Reshaping a nanobody against an RCK N-terminal domain

The surface this nanobody covers is mostly helical, with an acidic patch, a stretch of polar side chains and some exposed hydrophobic ones. It belongs to an RCK N-terminal domain-containing protein from Bacteroidota, and the sequence shown may be just one domain of that protein.

Target sequence: MKKFEILLVVKSTAPVIEKLKNHNNINIHLANDEEQAIDQMSARNIDIIVYEGSADFSLRNKLKSLKTILRPDAEIVEYDERNLNALPDDLKMAMEKINSKYDGMPKFFEGPELD

Starting nanobody: QVQLVESGGGLVQPGGRLRLSCAASGFTGRPIFMQWYRQSPGTERELVAAILISDGRTDYGDSVKGRFTISRDNAKTTVYLEMNSLKPEDTATYYCSAFQRGVDYWGRGTQVTVSS

Backbone model:
């Protein structure tokens, strides 16, 4: 199975990085700001963009626009650092959504193959 | 030293058209990203349109998609917002924003009023 390419937009180290570190179906790419996010989205086939839901209004709007512009098939997942236990399920839902809509990828069954 | 100046606002009837301009000056090089926002009294600022300056690709807010078009003139470092099929709900102050090197820049805004 191909791994999902995750762009994680965070200012510095964060508990969210440790929460995701041990998942073997993802590759994590870090960005500290909008410019690094552009660089990552331009250079890689990012599947899921992850950032904190309470992040600055300007940052959130720019990331949503950049997703539409640079990686329109990507999904956005917002996390709450006070409830990181929800993030794995939210990522699983995003992965399922991507698999159900990806034209170029073989999809011959329904189910939780991503976990 | 960096300056964004919006123009082209005014009073227009429902169904009408307007073209807003945002002239950018004082940047070293070109901004990476430019946007139009709008705000009505008592509401939060809303994204209207965005353009990636390097290649001209765009994004739109759901409420204006299909009616508004953002475009650029890189020779003058200017972006435009063509607004068609205007509705009373489009009444707002429209702000230009530019992003470069980690900094957001904002213009003073131009008023658009759509009223019978």
């Amino acid at each position: 199975m191909k791994k999902f390419e995750i762009l994680l937009v965070v200012k510095s180290t964060a508990p969210v990085i440790e929460k995701l570190k041990n998942h073997n179906n993802i590759n994590i790419h870090l960005a500290n700001d909008e410019e690094q996010a552009i660089d990552q989205m331009s250079a890689r086939n990012i599947d899921i963009i992850v950032y904190e839901g309470s992040a600055d209004f300007s940052l959130r709007n720019k990331l949503k626009s950049l997703k539409t512009i640079l990686r329109p098939d990507a999904e956005i997942v917002e996390y709450d650092e006070r409830n990181l236990n929800a993030l794995p399920d939210d990522l699983k839902m995003a992965m399922e959504k991507i698999n159900s809509k990806y034209d170029g990828m073989p999809k011959f069954f329904e189910g939780p193959e991503l976990d | 030293q960096v300056q964004l100046v919006e123009s082209g606002g005014g009073l227009v009837q429902p169904g009408g058209r307007l073209r807003l301009s945002c002239a950018a000056s004082g940047f070293t090089g070109r901004p990476i990203f430019m946007q139009w926002y709008r705000q009505s009294p008592g509401t939060e600022r809303e994204l209207v349109a965005a353009i990636l300056i390097s290649d001209g690709r765009t994004d739109y807010g759901d409420s204006v998609k299909g009616r508004f078009t953002i475009s650029r003139d890189n020779a003058k470092t200017t972006v435009y917002l063509e607004m068609n099929s205007l509705k009373p709900e489009d009444t707002a102050t429209y702000y230009c924003s530019a992003f470069q090197r980690g900094v957001d820049y904002w213009g003073r805004g131009t008023q658009v009023t759509v009223s019978s």

Residues are numbered sequentially along each chain, not by an antibody convention. All structures and binding outcomes here are computed, and none is measured. In each round a script mutates the best design so far, the incumbent, and the variant is compared with it. Mutations are always in the binder.

1. D59Q replaces the binder's CDR2 Asp59, which hydrogen-bonds to target Ser65 and rests against Thr68 and Ile69, while G102L replaces a CDR3 glycine that just grazes target Glu35. Is binding gained or reduced with the pair? It is predicted to be greatly reduced, and the starting design remains the incumbent. The variant has no reliable modelled pose. Both side chains grow, so either could crowd the interface, but their effects cannot be separated.

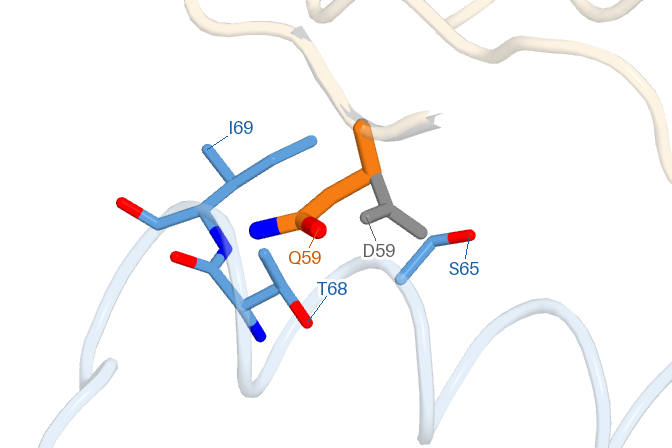
D59Q near target Ser65, Thr68 and Ile69, with the variant laid onto the earlier pose, the old side chain gray, the new one orange and target residues blue. Dashes in these pictures mark polar contacts in a single prediction; the text goes by what most predictions agree on, which may be fewer bonds.

2. The binder's Phe33, in CDR1, lies against target Lys62, Ser65, Leu66 and Ile69. After F33M, how well does the nanobody bind? Probably better than before, and the variant becomes the incumbent. Met33 keeps Lys62 and Leu66 but gives up Ser65 and Ile69. A flexible hydrophobic chain may fit this helix more comfortably than a rigid ring, though the contacts alone do not explain the gain.

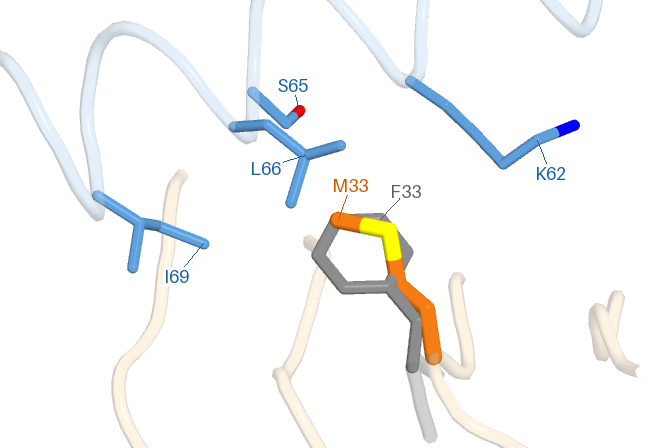
F33M beside target Lys62, Ser65, Leu66 and Ile69.

3. D59E lengthens the binder's aspartate at target Ser65, Thr68 and Ile69 by one carbon and keeps its charge. Might this variant be expected to bind more poorly? Yes, far poorer binding is expected, and the mutation is dropped. No dependable pose emerges. Charge alone is evidently insufficient, and the hydrogen bond to Ser65 may need aspartate's short reach.

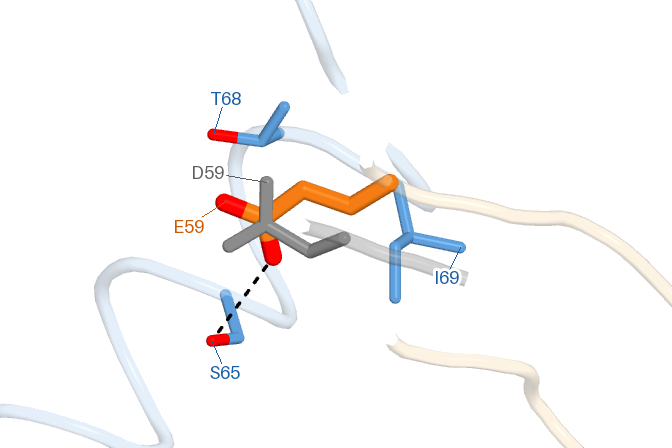
D59E beside target Ser65, Thr68 and Ile69.

4. D59I puts a branched hydrocarbon where the binder's Asp59 bonds to target Ser65 and touches Thr68 and Ile69. How does it alter the way the binder recognises the target? Predicted recognition worsens sharply, so Asp59 stays. The complex cannot be modelled with confidence. Isoleucine might seem a good neighbour for Ile69, but its side chain cannot accept a hydrogen bond from Ser65, which probably matters more.

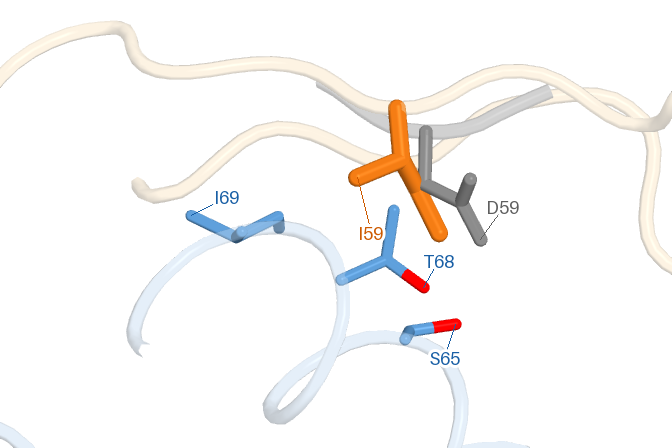
D59I with target Ser65, Thr68 and Ile69.

5. The binder's Arg57, in CDR2, leans on target Ile69 and hydrogen-bonds to its backbone. Would you expect R57Y to loosen the binder's hold? Yes, the predicted hold is much looser, and the incumbent stands. The variant finds no convincing pose. Arginine offers a pliable stem tipped with hydrogen-bond donors, and a stiff tyrosine ring probably cannot reach the backbone in the same way.

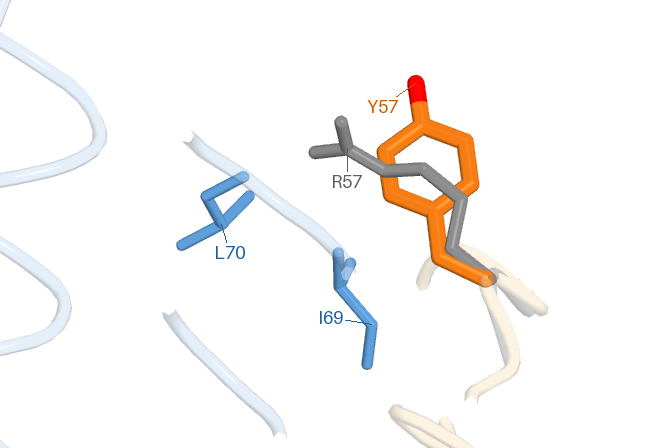
R57Y next to target Ile69 and Leu70.

6. The binder's Asp104, in CDR3, hydrogen-bonds to target Ser58 and forms a salt bridge with Lys62, while sitting near the like charges of Glu34 and Asp56. Is binding gained or reduced with D104E? Heavily reduced, by prediction, so Asp104 is kept. No trustworthy pose is found. The extra carbon may carry the carboxylate past its partners or toward the target's acids.

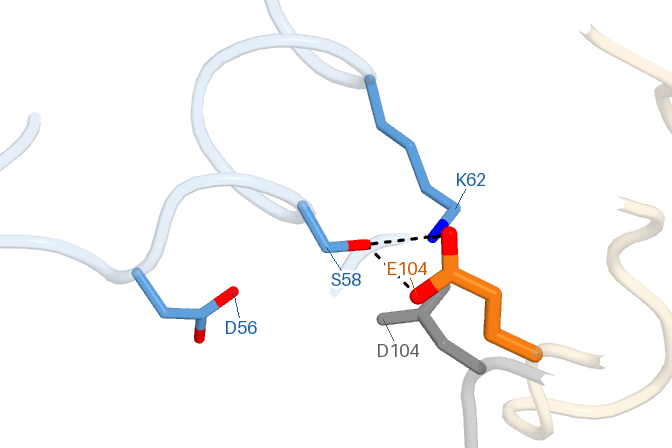
D104E among target Asp56, Ser58 and Lys62.

7. F99R replaces the binder's CDR3 ring lying against target Glu34 and Lys62, and D104N neutralises the aspartate paired with Ser58 and Lys62. After both, how well does the nanobody bind? Probably far less well, and neither is kept. There is no firm pose to inspect. Asparagine cannot form the salt bridge, and arginine would bring positive charge close to Lys62, so either could be responsible.

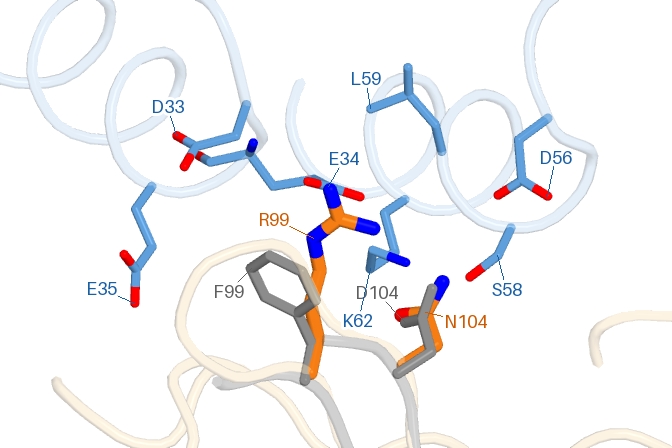
F99R and D104N laid onto the earlier pose, near target Glu34, Glu35, Asp56, Ser58 and Lys62.

8. F99L trims the binder's ring at target Glu34 and Lys62 to an aliphatic group, and R101Q changes a CDR3 arginine whose backbone hydrogen-bonds to target Glu35. Might this variant be expected to bind more poorly? Yes, much more poorly in the prediction, and the incumbent is retained. Leu99 touches the same residues, Gln101 keeps the backbone bond, and the binder's Asp104 adds packing against Lys62. These contacts leave the drop unexplained, although leucine may cover the site less fully than a ring.

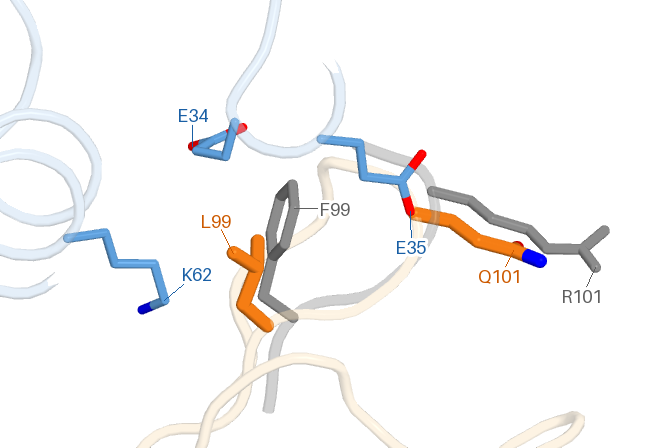
F99L and R101Q with target Glu34, Glu35 and Lys62.

9. I32V shortens the binder's CDR1 isoleucine resting on target Glu35, and F99W enlarges the ring at Glu34 and Lys62. How do they alter recognition of the target? Modelled recognition is far worse, and both are discarded. The pose shifts, with Val32 now meeting Glu34 and Ile38, and Trp99 also reaching Leu66. The binder's Met33 picks up Ser65, its Leu52 picks up Leu70, and its Gly102 backbone bonds to Glu34. However, the hydrogen bonds from binder Arg57 to Ile69 and from Arg101 to Glu35 disappear. Tryptophan's bulk may push the binder out of register, though I32V could contribute.

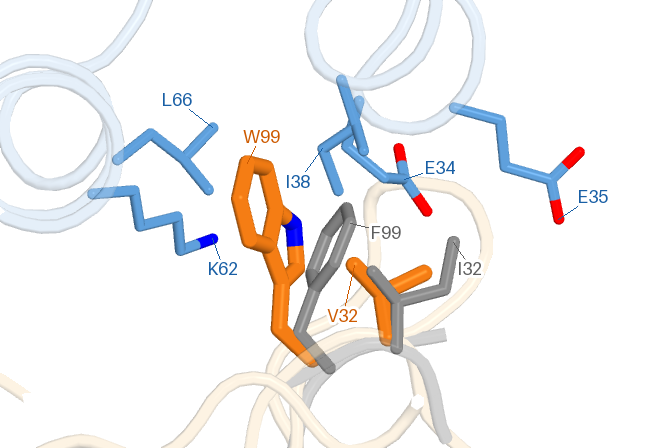
F99W and I32V near target Glu34, Glu35, Ile38, Lys62 and Leu66, with the old binder laid onto the new pose.

10. F99Y adds a hydroxyl to the binder's ring at target Glu34 and Lys62, and R101N replaces the arginine whose backbone bonds to Glu35. Would you expect them to loosen the hold? No, they are predicted to tighten it, and both enter the new incumbent. Tyr99 preserves the packing and gains a hydrogen bond to Glu34, while Asn101 makes no lasting target contact. A hydroxyl donor suits a carboxylate, which is a plausible reason, but neither mutation is tested alone.

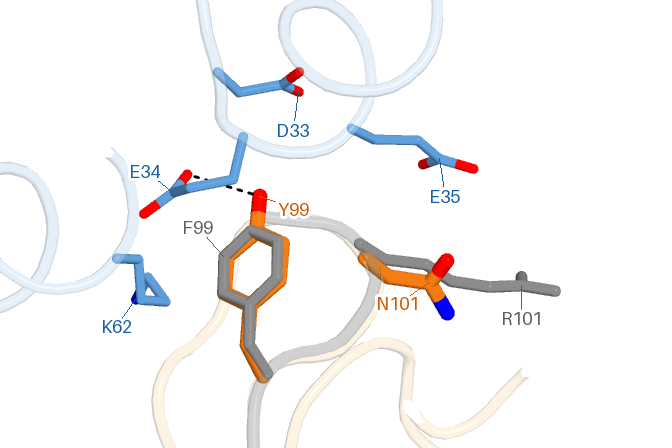
F99Y and R101N beside target Asp33, Glu34, Glu35 and Lys62.

11. R57W replaces the binder's arginine bonded to the backbone of target Ile69, and Y99R replaces the tyrosine that bonds to Glu34 and lies against Lys62. Is binding gained or reduced? The prediction is a steep reduction, and the incumbent is unchanged. No credible pose results. The outcome echoes the earlier variants with a ring at 57 or arginine at 99, without showing which mutation costs more.

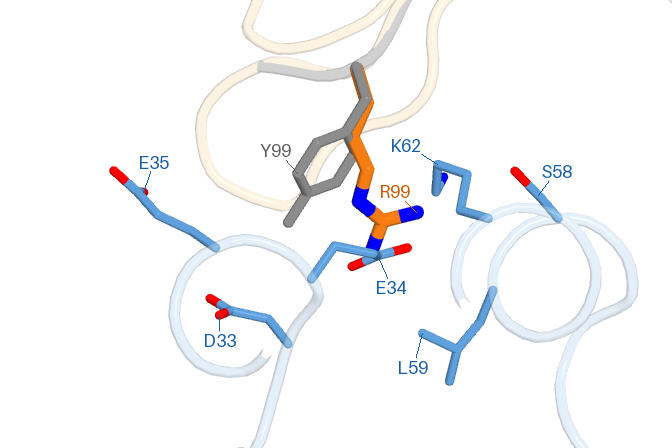
Y99R laid onto the earlier pose, near target Glu34, Glu35, Ser58 and Lys62.

12. Y99D puts a small acid in place of the binder's tyrosine at target Glu34 and Lys62. How well does the nanobody bind afterwards? Probably much less well, so Tyr99 stays. Asp99 forms a salt bridge with Lys62 but also presses against the like-charged Glu34, and the hydrogen bond is gone. The binder's Gln35 loses Lys62, while its Ile32 gains Ile38. The salt bridge apparently cannot make up for the repulsion and the missing ring.

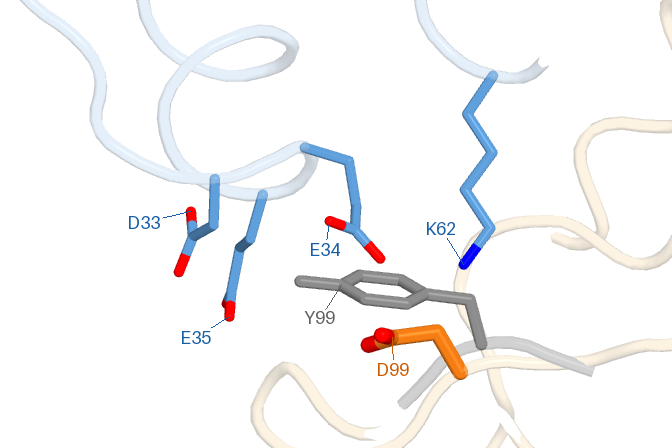
Y99D with target Asp33, Glu34, Glu35 and Lys62.

13. Y99H gives the binder a smaller polar ring where tyrosine bonds to target Glu34 and touches Lys62. Might poorer binding be expected? Yes, a large loss is predicted, and the mutation is set aside. His99 contacts Glu34 and Glu35 but has neither the hydrogen bond nor the Lys62 contact. The binder's Ile32 meets Ile38, and its Asn101 backbone bonds to Glu35. Histidine seems too short to span the site as tyrosine does.

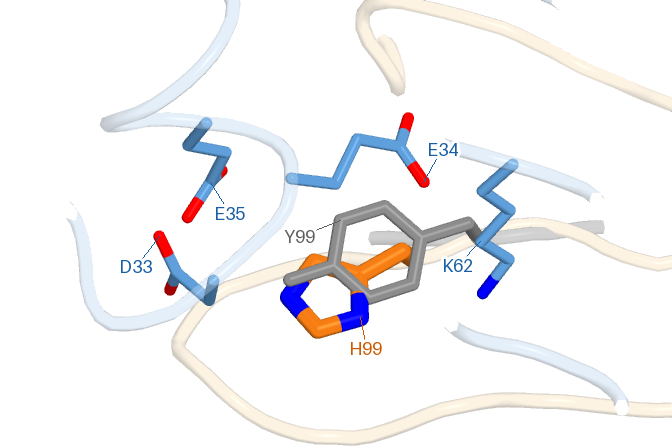
Y99H with target Asp33, Glu34, Glu35 and Lys62.

14. D59H places an imidazole where the binder's aspartate bonds to target Ser65 beside Thr68 and Ile69. How does it alter recognition? Computed recognition deteriorates badly, and Asp59 remains. The modelled pose is too uncertain to read. Histidine can form hydrogen bonds, but like the other replacements here it is bulkier than aspartate, suggesting a tight space that favors a short acceptor.

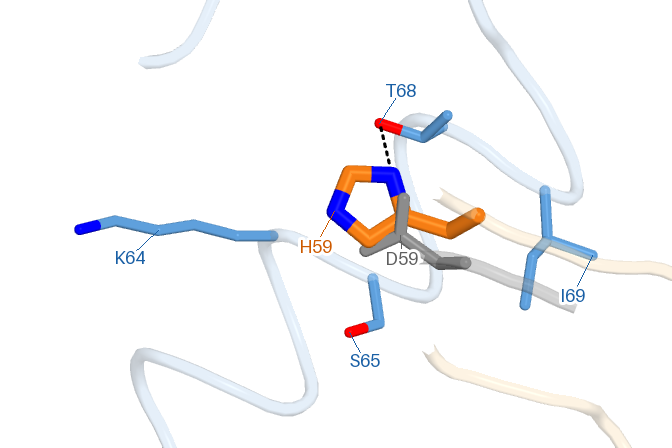
D59H near target Lys64, Ser65, Thr68 and Ile69.

15. R57K keeps the binder's positive charge at target Ile69 but changes the group that bonds to its backbone, and Y99F removes the hydroxyl bonded to Glu34. Would you expect a looser hold? Yes, the predicted hold loosens, though less drastically than in the earlier losses, and the incumbent stays. Lys57 still touches Ile69, and Phe99 lies against Glu34, Glu35 and Lys62, but both hydrogen bonds vanish. Their loss probably explains the decline, in unknown shares.

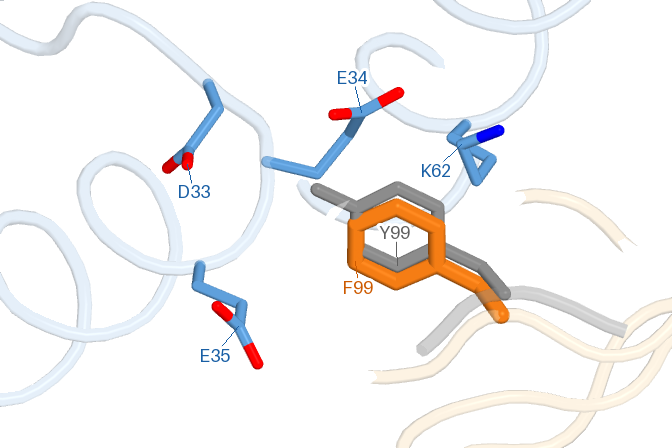
Y99F beside target Asp33, Glu34, Glu35 and Lys62.

16. D59E comes up again, now in the binder carrying Tyr99 and Asn101, with Asp59 still bonded to target Ser65 and touching Thr68 and Ile69. Is binding gained or reduced this time? Predicted binding is again greatly reduced, and the mutation is dropped. The pose is once more unreliable, suggesting that the need for a short side chain here persists despite the changes in CDR3.

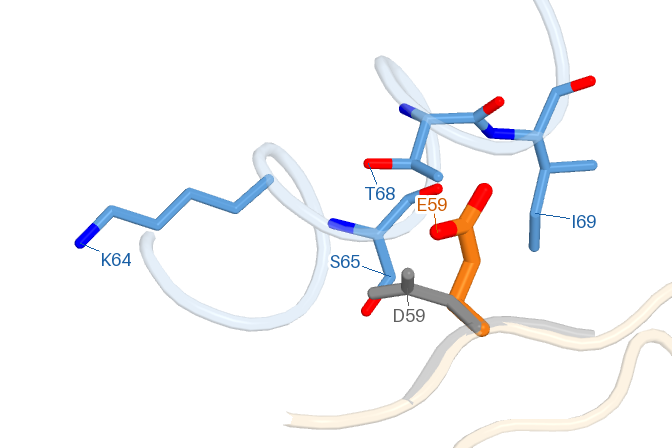
D59E laid onto the earlier pose, near target Lys64, Ser65, Thr68 and Ile69.

17. The binder's Asp55, in CDR2, has no consistent contact with the target. After D55N, how well does the nanobody bind? Probably better than before, and the variant takes over as incumbent. Asn55 just brushes target Leu70, and the binder's Leu52 now rests against that leucine too. Removing a charge may let the loop settle closer to this hydrophobic spot.

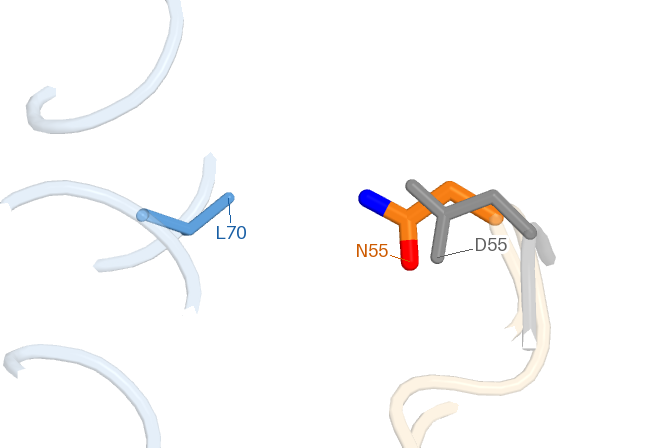
D55N next to target Leu70.

The best design overall carries F33M, D55N, F99Y and R101N. It is predicted to bind far better than the starting nanobody, and its interface is modelled with confidence.

Final nanobody: QVQLVESGGGLVQPGGRLRLSCAASGFTGRPIMMQWYRQSPGTERELVAAILISNGRTDYGDSVKGRFTISRDNAKTTVYLEMNSLKPEDTATYYCSAYQNGVDYWGRGTQVTVSS

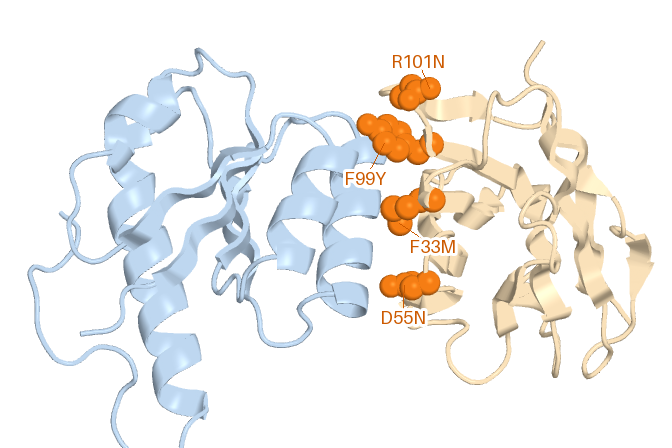
The whole final complex, with the target pale blue, the binder pale orange and the side chains that differ from the start as orange spheres.

What does this target want from a binder? The predictions favor precisely sized polar side chains. Binder position 59 wants a short aspartate for target Ser65, and position 104 an aspartate for Ser58 and Lys62. Position 57 favors arginine, which reaches the backbone of Ile69, and position 99 favors tyrosine, which bonds to Glu34 while covering Lys62.

Around these, the predictions favor flexible methionine at binder position 33 against target Lys62 and Leu66, and neutral asparagine at 55, with Leu52 covering Ile69 and Leu70. The binder's Ile32 on Glu35, Gln35 on Lys62, and framework Tyr37 and Arg45 on Phe57 complete the interface, though none is varied alone. Asn101 is carried along without evidence of its own benefit.

The predictions argue against lengthening either aspartate, putting a ring at 57 or 59, or using charged or smaller side chains at 99. They also warn against added bulk that shifts the pose, since new contacts may not repay the hydrogen bonds lost.